A leucine on a short helix, flanked by a phenylalanine and an aspartate, marks this site on a BrnT family toxin from Alphaproteobacteria. The site also takes in the toxin's N-terminal tail and strands bearing both charged and hydrophobic side chains. The binder is a nanobody (VHH).

Target sequence: MDTPVDFEWDGGKAAANLAKHNVSFPFAAAVFLDPERVEFDASHDGDGEERRKAVGQIGPRLFTVVFTLRGDRVRLISARRSNRSEERRYGTC

Starting nanobody: EVQLVESGGGLVQPGGSLRLSCAASGRTSSMEAMAWYRQAPGKGRELVAGILSPDVLVYADSVKGRFTISRDNAKNTLYLQMNSLRPEDTAVYYCAALVRLPRAEIRGAKLFQWYWGQGTLVTVSS

Co-folded model of the target and the binder:
């Protein structure tokens, strides 16, 4: 019943994200290790799945990960350096 | 809930080795990730190493090649093998677990909860 929860992603999307943002998904998953990270709803109209953002610190920088929950797994969709709006959300806690 | 108890800390000379253990109990099947953090006197807490899945391991740059994180799922125990220890590795080491909260609380609410051990002191001194 309660299997270990894994992170997952589409390999093609991971490659595209790396090419576009210079951020690998394995690296970006470390956002979830930040105890001070913030999360919020990032769903768009017409989405078939609820999307969420996590903003967290990896080293000296903030990163934003878009993800969804698939059963017991966390599926990464995109990852990049945080923009100013996202940094403000992190700072306000 | 999840309880974490660290062990294996102590005094060791530079160049030495230690192995930290973290025994997890409680709702361990909901643990999304486990990690080791450390806090040196007068400094902030920093990530040392983490396991987010069997294939995703994370290490701080300062410990790469010297420290190895591993997890024994049958024993619900997290390990940190520390080799080639240096005085700057002196700190209280904390085990941490990221636990996924029940699905009914996901939307508009906290999705994950961190649980922390009480810490184990590692001192590297000649």
């Amino acid at each position: 019943m309660d299997t270990p929860v894994d992170f997952e992603w589409d390999g093609g999307k991971a490659a595209a994200n790396l090419a576009k943002h210079n951020v690998s998904f394995p690296f970006a998953a470390a956002v979830f290790l930040d105890p001070e990270r913030v999360e919020f709803d990032a769903s768009h109209d017409g989405d078939g799945e609820e999307r969420r953002k996590a903003v967290g610190q990896i080293g000296p920088r903030l990163f934003t990960v878009v993800f969804t929950l698939r059963g017991d797994r966390v599926r990464l969709i995109s990852a990049r350096r945080s923009n100013r709006s996202e940094e403000r959300r992190y700072g306000t806690c | 809930e999840v309880q974490l108890v660290e062990s294996g800390g102590g005094l060791v000379q530079p160049g030495g080795s230690l192995r930290l253990s973290c025994a997890a109990s409680g709702r361990t099947s909901s643990m999304e990730a486990m990690a080791w953090y450390r806090q040196a006197p007068g400094k902030g807490r920093e990530l040392v190493a983490g396991i987010l899945s069997p294939d995703v391991l994370v290490y701080a740059d300062s410990v790469k090649g010297r420290f190895t994180i591993s997890r024994d799922n049958a024993k619900n125990t997290l390990y940190l093998q520390m080799n080639s220890l240096r005085p700057e590795d002196t700190a209280v080491y904390y085990c941490a677990a990221l636990v996924r909260l029940p699905r009914a609380e996901i939307r508009g609410a906290k999705l994950f909860q961190w649980y922390w051990g009480q810490g184990t002191l590692v001192t590297v001194s000649s």

All structures and binding outcomes here are computational estimates, and none has been measured. Residues are numbered sequentially along each chain, not by an antibody scheme. Each variant is built on and compared with the parent sequence, the best design up to that point. Swaps are always in the nanobody, which starts without a reliable pose on the target.

Isoleucine in place of Leu98 and tyrosine in place of Ile106, both in CDR3, give a variant that ranks worse. One swap moves a branch nearer the backbone, and the other adds an aromatic ring. Neither design can be placed confidently on the target, so contacts cannot explain the result.

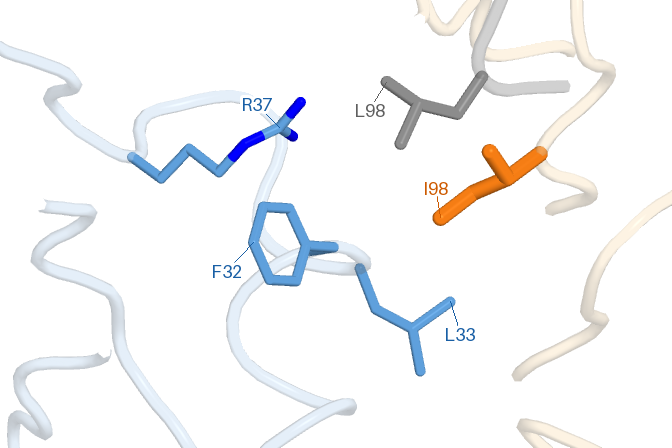
Isoleucine in place of Leu98 near target Phe32, Leu33 and Arg37, with the old side chain gray, the new one orange and target residues blue. Only one of the repeated predictions is pictured each time, with dashes for its possible hydrogen bonds; the text goes by what most predictions agree on, which may be fewer bonds.

With leucine in place of Ser30 in CDR1 and histidine in place of Ser53 in CDR2, predicted binding is stronger. A pose emerges in which the histidine lies against target Asp6, while the leucine finds no lasting partner. Neither swap can be credited alone, and both enter the parent sequence.

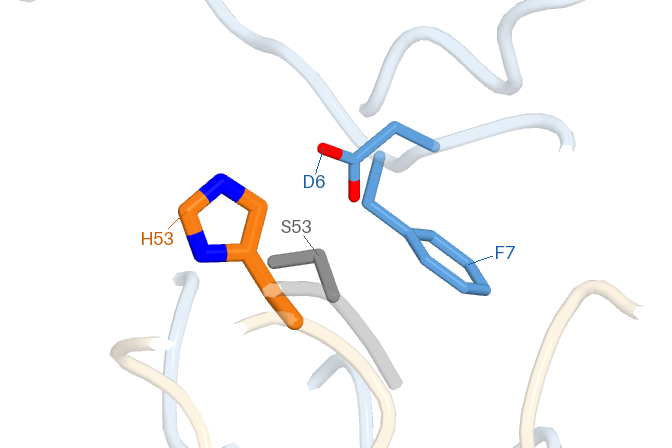
Histidine in place of Ser53, beside target Asp6 and Phe7.

Phenylalanine in place of Trp114 in CDR3 outperforms the parent sequence in silico. The smaller ring keeps tryptophan's contacts with target Leu33 and Pro35 and adds Asp34, suggesting a better fit at the helix end. Nanobody Glu32 and His53 gain contacts with the target's tail, although Arg100 and Phe112 lose theirs with target Gly71 and Val74, respectively. The swap is kept.

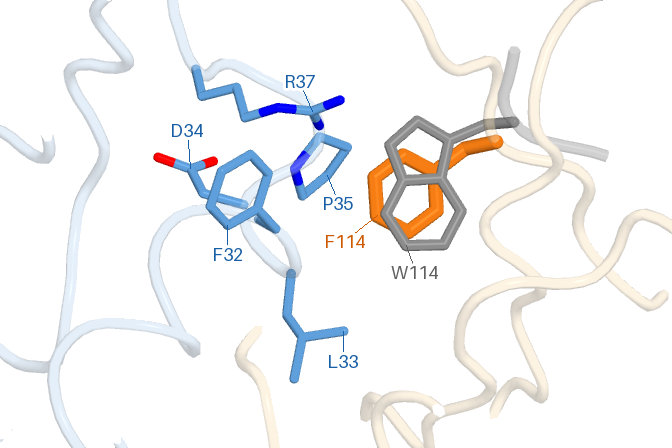
Phenylalanine in place of Trp114, with target Leu33, Asp34 and Pro35.

Glutamate in place of Lys110 in CDR3 makes predicted binding far weaker. The lysine donates a hydrogen bond to the backbone of target Arg37, and the variant has no dependable pose at all. A carboxylate cannot donate that bond and may also be repelled by target Glu39.

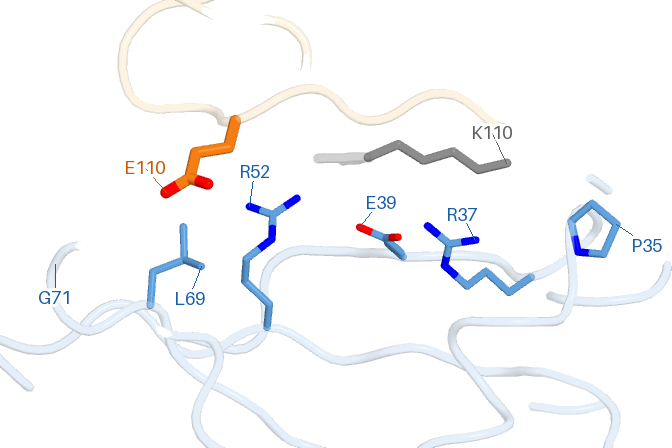
Glutamate in place of Lys110, laid onto the parent's pose near target Pro35, Arg37 and Glu39.

Arginine in place of both Ser29 in CDR1 and Val58 in CDR2 ranks worse. Arg29 adds a salt bridge to target Asp2, while Arg58 leaves target Leu33 to reach Phe27 and the Pro26 backbone. Despite these and some new CDR3 contacts, nanobody Glu32 and His53 lose hydrogen bonds to the tail, which may outweigh the gains.

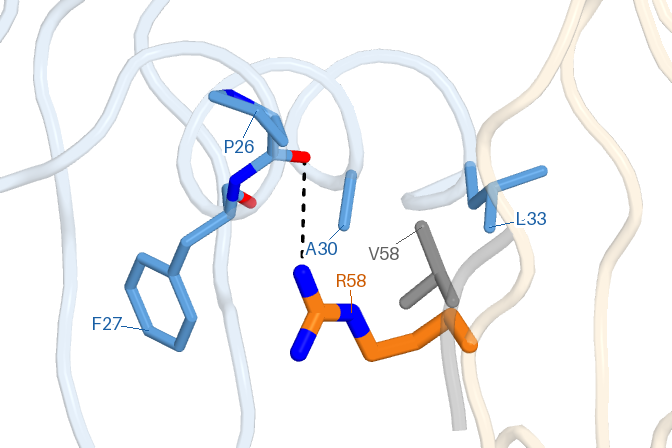
Arginine in place of Val58, among target Pro26, Phe27, Ala30 and Leu33.

With serine in place of Val58 as the only swap, predicted affinity decreases. Valine rests against Ala30 and Leu33 on the target helix, whereas serine only grazes them. A small polar side chain probably covers this nonpolar patch less well, and valine stays.

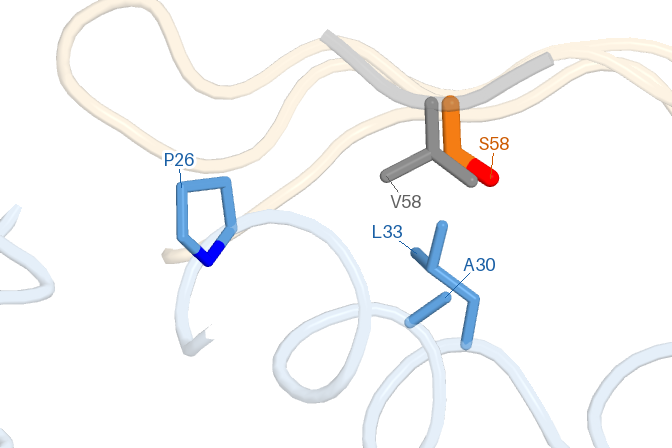
Serine in place of Val58, facing target Ala30 and Leu33.

Arginine in place of Glu32 in CDR1 underperforms in silico. Glutamate lies along target Pro4 and Val5 and hydrogen-bonds to the Val5 backbone. Arginine exchanges these contacts for salt bridges to target Asp6 and Asp72, while nanobody Ser29 and His53 also lose tail contacts. The charge pairs apparently do not repay that disruption.

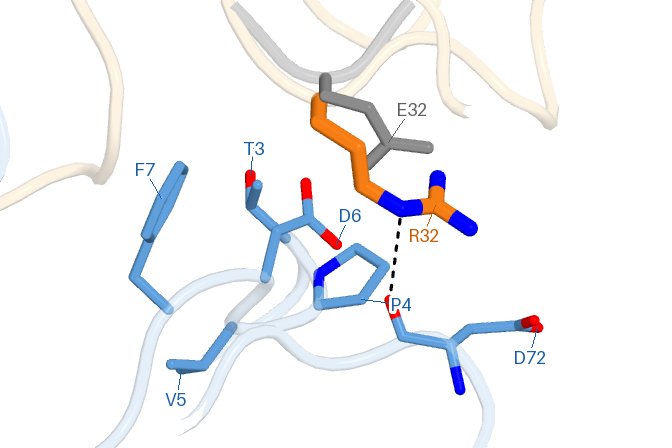
Arginine in place of Glu32, with target Pro4, Val5, Asp6 and Asp72.

A variant with glycine in place of Ala109 and glutamate in place of Lys110 ranks far worse. In the parent sequence, this CDR3 alanine touches target Glu39 and bonds through its backbone to target Arg52, while the variant cannot be reliably positioned. The glutamate alone already has that effect, so any cost of glycine's flexibility is hidden.

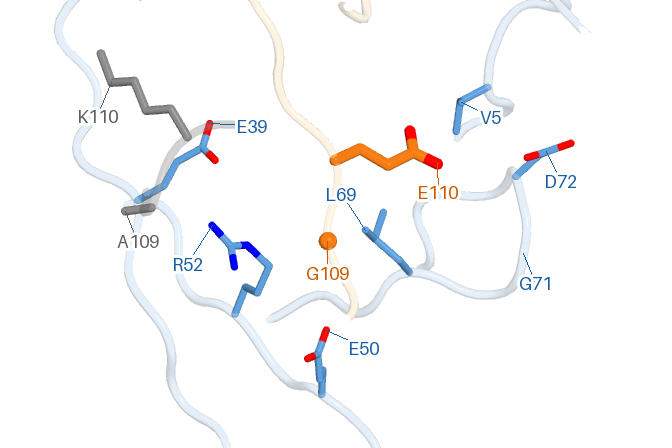
Glycine in place of Ala109 and glutamate in place of Lys110, laid onto the parent's pose near target Glu39 and Arg52.

Lysine in place of Ala109 together with phenylalanine in place of Leu111 lowers predicted affinity. The lysine hardly reaches alanine's partners, target Glu39 and Arg52. The phenylalanine still meets target Leu69 but lacks leucine's contact with Arg52 and its backbone hydrogen bond to Glu39. Added bulk may push this part of CDR3 off the target's strands, though either swap could be responsible.

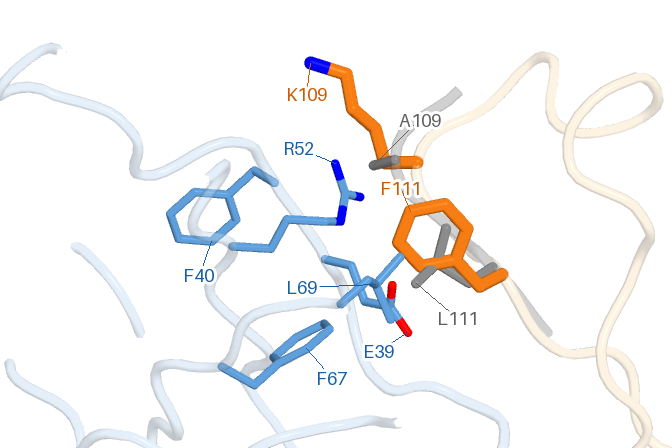
Lysine in place of Ala109 and phenylalanine in place of Leu111, near target Glu39, Arg52 and Leu69.

With isoleucine in place of Pro54 in CDR2, predicted binding is far weaker. Proline sits against target Asp6, but isoleucine makes no consistent contact, and neighbouring His53 loses its main-chain hydrogen bond with target Phe7. Some CDR1 contacts with the tail also disappear. Proline's rigid ring plausibly holds the loop in a useful shape.

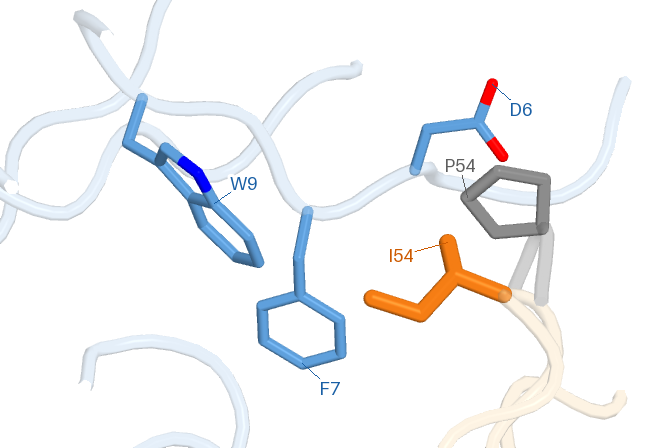
Isoleucine in place of Pro54, beside target Asp6, Phe7 and Trp9.

Valine in place of Ala33 in CDR1 outperforms the parent sequence in silico by a wide margin. Alanine merely brushes target Leu33, whereas the larger valine reaches target Val5 and Phe7, probably filling nonpolar space. The pose shifts as well. Nanobody Arg27 now meets target Met1 and bonds to the Asp2 backbone, and nanobody Leu30 settles on target Thr3, while Ser29 and Glu32 give up some tail contacts. Val33 is carried forward.

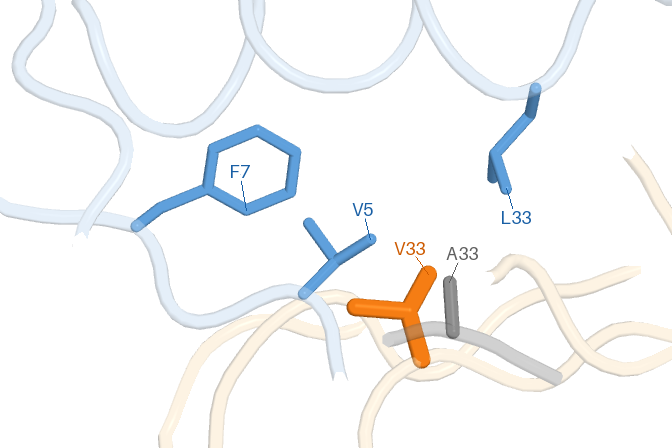
Valine in place of Ala33, with target Val5, Phe7 and Leu33.

Leucine in place of Val99 in CDR3 ranks worse. Both side chains touch target Asp2, so the difference seems to arise around them. Although other contacts form, nanobody Arg27 loses its bond to the Asp2 backbone, and Glu32 and Val33 part from target Pro4 and Phe7, respectively. The longer side chain may nudge the tail away from CDR1.

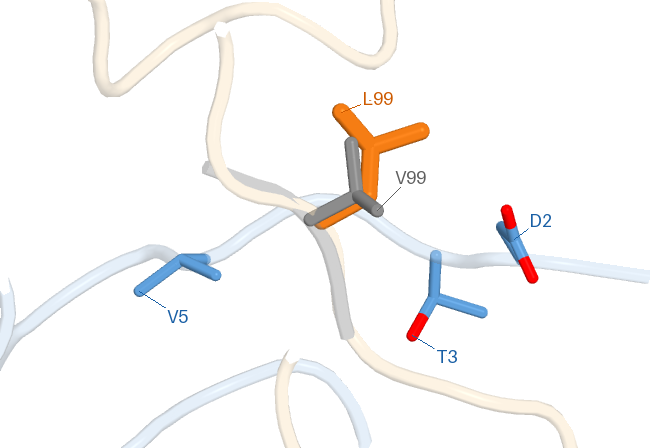
Leucine in place of Val99, near target Asp2, Thr3 and Val5.

Pairing asparagine in place of Val56 in CDR2 with leucine in place of Val99 leaves predicted affinity about unchanged. Asparagine keeps valine's contact with target Pro26 and adds a hydrogen bond to its backbone. Since Leu99 alone ranks worse, Asn56 appears to offset its cost. The parent sequence stays as it is.

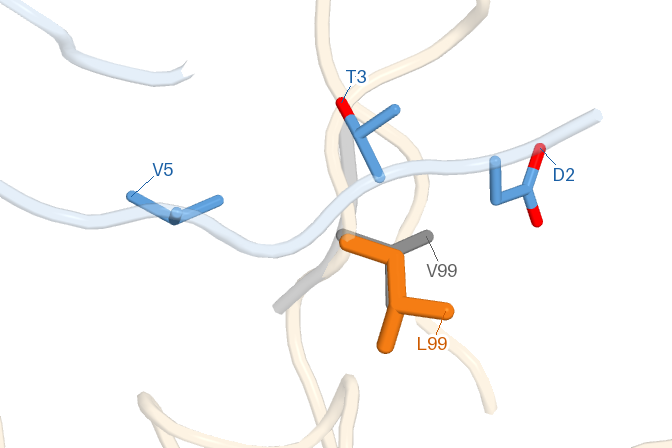
Leucine in place of Val99 in the paired variant, with target Asp2, Thr3 and Val5.

With serine in place of His53 and asparagine in place of Val56, predicted affinity increases. In the current pose histidine only skims target Phe7, so returning to a serine with no stable contact seems to sacrifice little. The asparagine amide again bonds to the target Pro26 backbone. The preceding variant points to Asn56 as a contributor, though serine's share is unknown. Both swaps are kept.

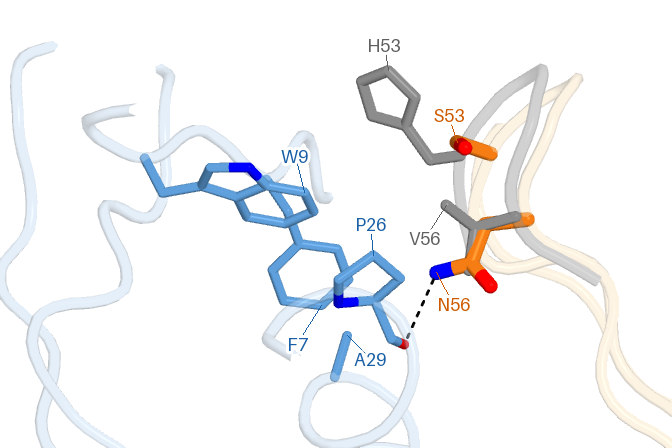
Serine in place of His53 and asparagine in place of Val56, near target Phe7, Trp9, Pro26 and Ala29.

Lysine in place of Arg107 and aspartate in place of Ala109, both in CDR3, rank about level with the parent sequence. The lysine loses arginine's salt bridge to target Asp41. The aspartate preserves the backbone hydrogen bond to target Arg52 and adds contact with Phe40. These changes may cancel or may each matter little, and neither is retained.

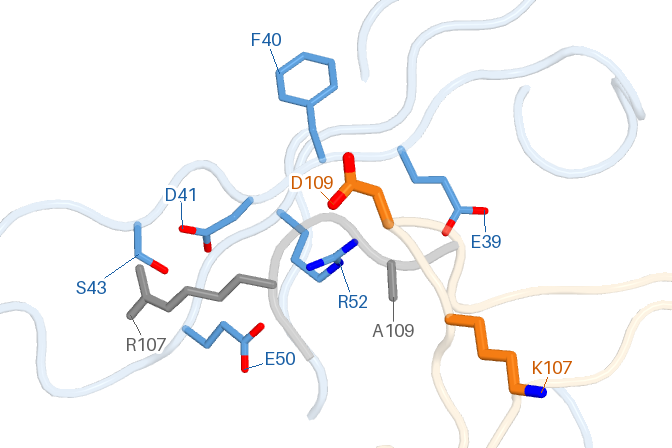
Lysine in place of Arg107 and aspartate in place of Ala109, with target Phe40, Asp41 and Arg52.

Leucine in place of Ala35 in CDR1, combined with tryptophan in place of Pro102 in CDR3, underperforms heavily in silico. Like alanine, the leucine scarcely meets the target helix, and the tryptophan loses proline's contact with target Met1. The nanobody adopts a different pose, perhaps because the previous one cannot accommodate one or both larger side chains.

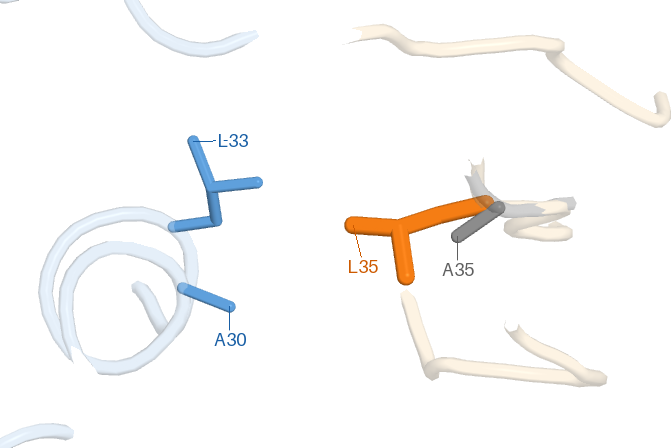
Leucine in place of Ala35 near target Ala30 and Leu33, with the parent laid onto the variant's pose.

Arginine in place of Lys110 and phenylalanine in place of Tyr115, both in CDR3, make predicted binding much weaker. Arginine reproduces lysine's contacts, including bonds to the backbone of target Pro35 and Arg37. Phenylalanine lacks the hydroxyl that bonds to target Asp2, and nanobody Arg27, Leu30 and Glu32 lose tail contacts too. The missing hydroxyl is the likelier cause, but no variant separates the swaps.

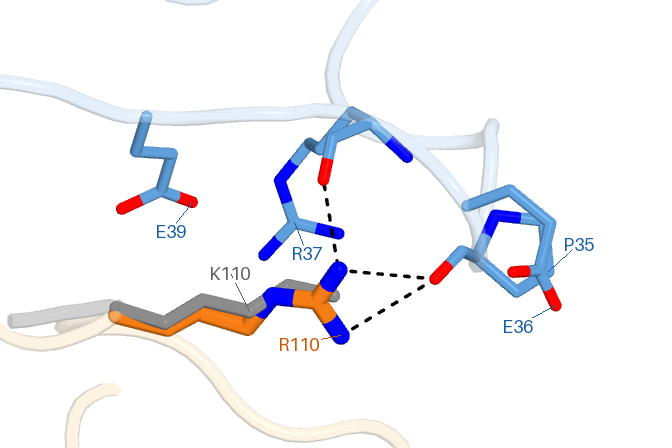
Arginine in place of Lys110, beside target Pro35, Arg37 and Glu39.

With lysine in place of Glu32 in CDR1 and alanine in place of Gly108 in CDR3, the ranking is essentially unchanged. Lysine keeps the contact with target Pro4, which the earlier arginine lost in a different parent sequence, and adds a salt bridge to target Asp6. Position 108 has little contact either way. The new charge pair brings no evident net gain, and neither swap is adopted.

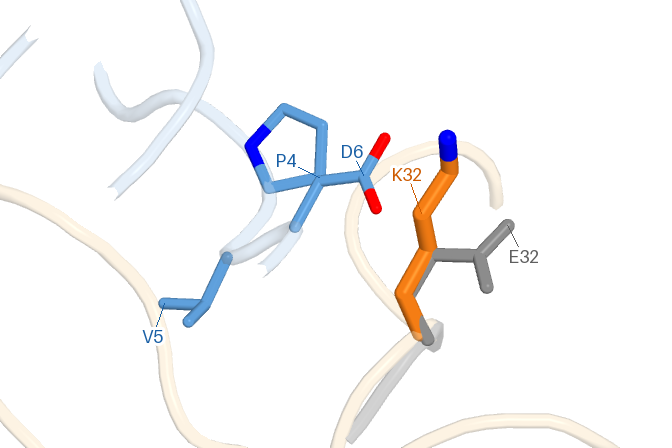
Lysine in place of Glu32, with target Pro4, Val5 and Asp6.

The best design overall carries leucine in place of Ser30, valine in place of Ala33, asparagine in place of Val56 and phenylalanine in place of Trp114, with position 53 back at serine. It ranks far better than the start, and its interface is predicted with confidence.

Final nanobody: EVQLVESGGGLVQPGGSLRLSCAASGRTSLMEVMAWYRQAPGKGRELVAGILSPDNLVYADSVKGRFTISRDNAKNTLYLQMNSLRPEDTAVYYCAALVRLPRAEIRGAKLFQFYWGQGTLVTVSS

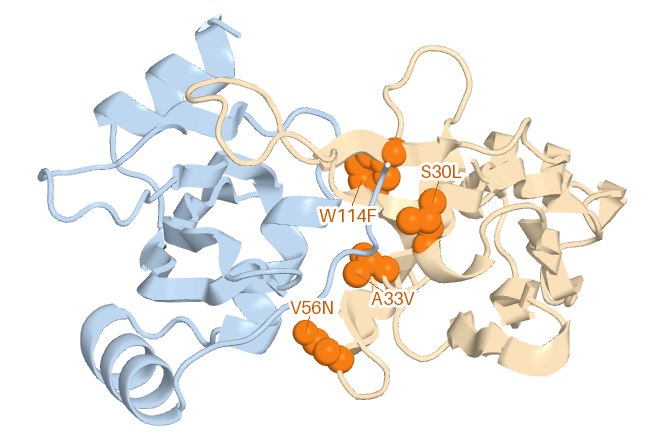
The whole final complex, with the target pale blue, the nanobody pale orange and side chains that differ from the start as orange spheres.

The predictions favor a binder that holds the target's tail, helix and strands together. At the tail, they favor valine at nanobody position 33 against target Val5, and valine over leucine at 99. Nanobody Leu30 lies along target Asp2 to Pro4, while Arg27 and Tyr115 supply hydrogen bonds to target Asp2. Around target Leu33 and Pro35, the modelled interface is largely hydrophobic, built from nanobody Tyr37, Leu47, Leu52, Trp116 and a phenylalanine rather than tryptophan at 114. Valine is preferred to serine at nanobody position 58, and asparagine at 56 offers a donor to the target Pro26 backbone.

Along the strands, the models rely on backbone hydrogen bonds from CDR3, hydrophobic side chains at nanobody positions 111 and 112, and a positively charged donor, lysine, at 110. They argue most clearly against glutamate at 110 and isoleucine in place of Pro54. Extra bulk at 35 and 102 or at 109 and 111, and loss of the Tyr115 hydroxyl, also look risky, though that evidence comes from paired swaps. No variant that adds a salt bridge ranks better, so the predictions favor close nonpolar fit and hydrogen bonds to the target's backbone over extra charge pairs.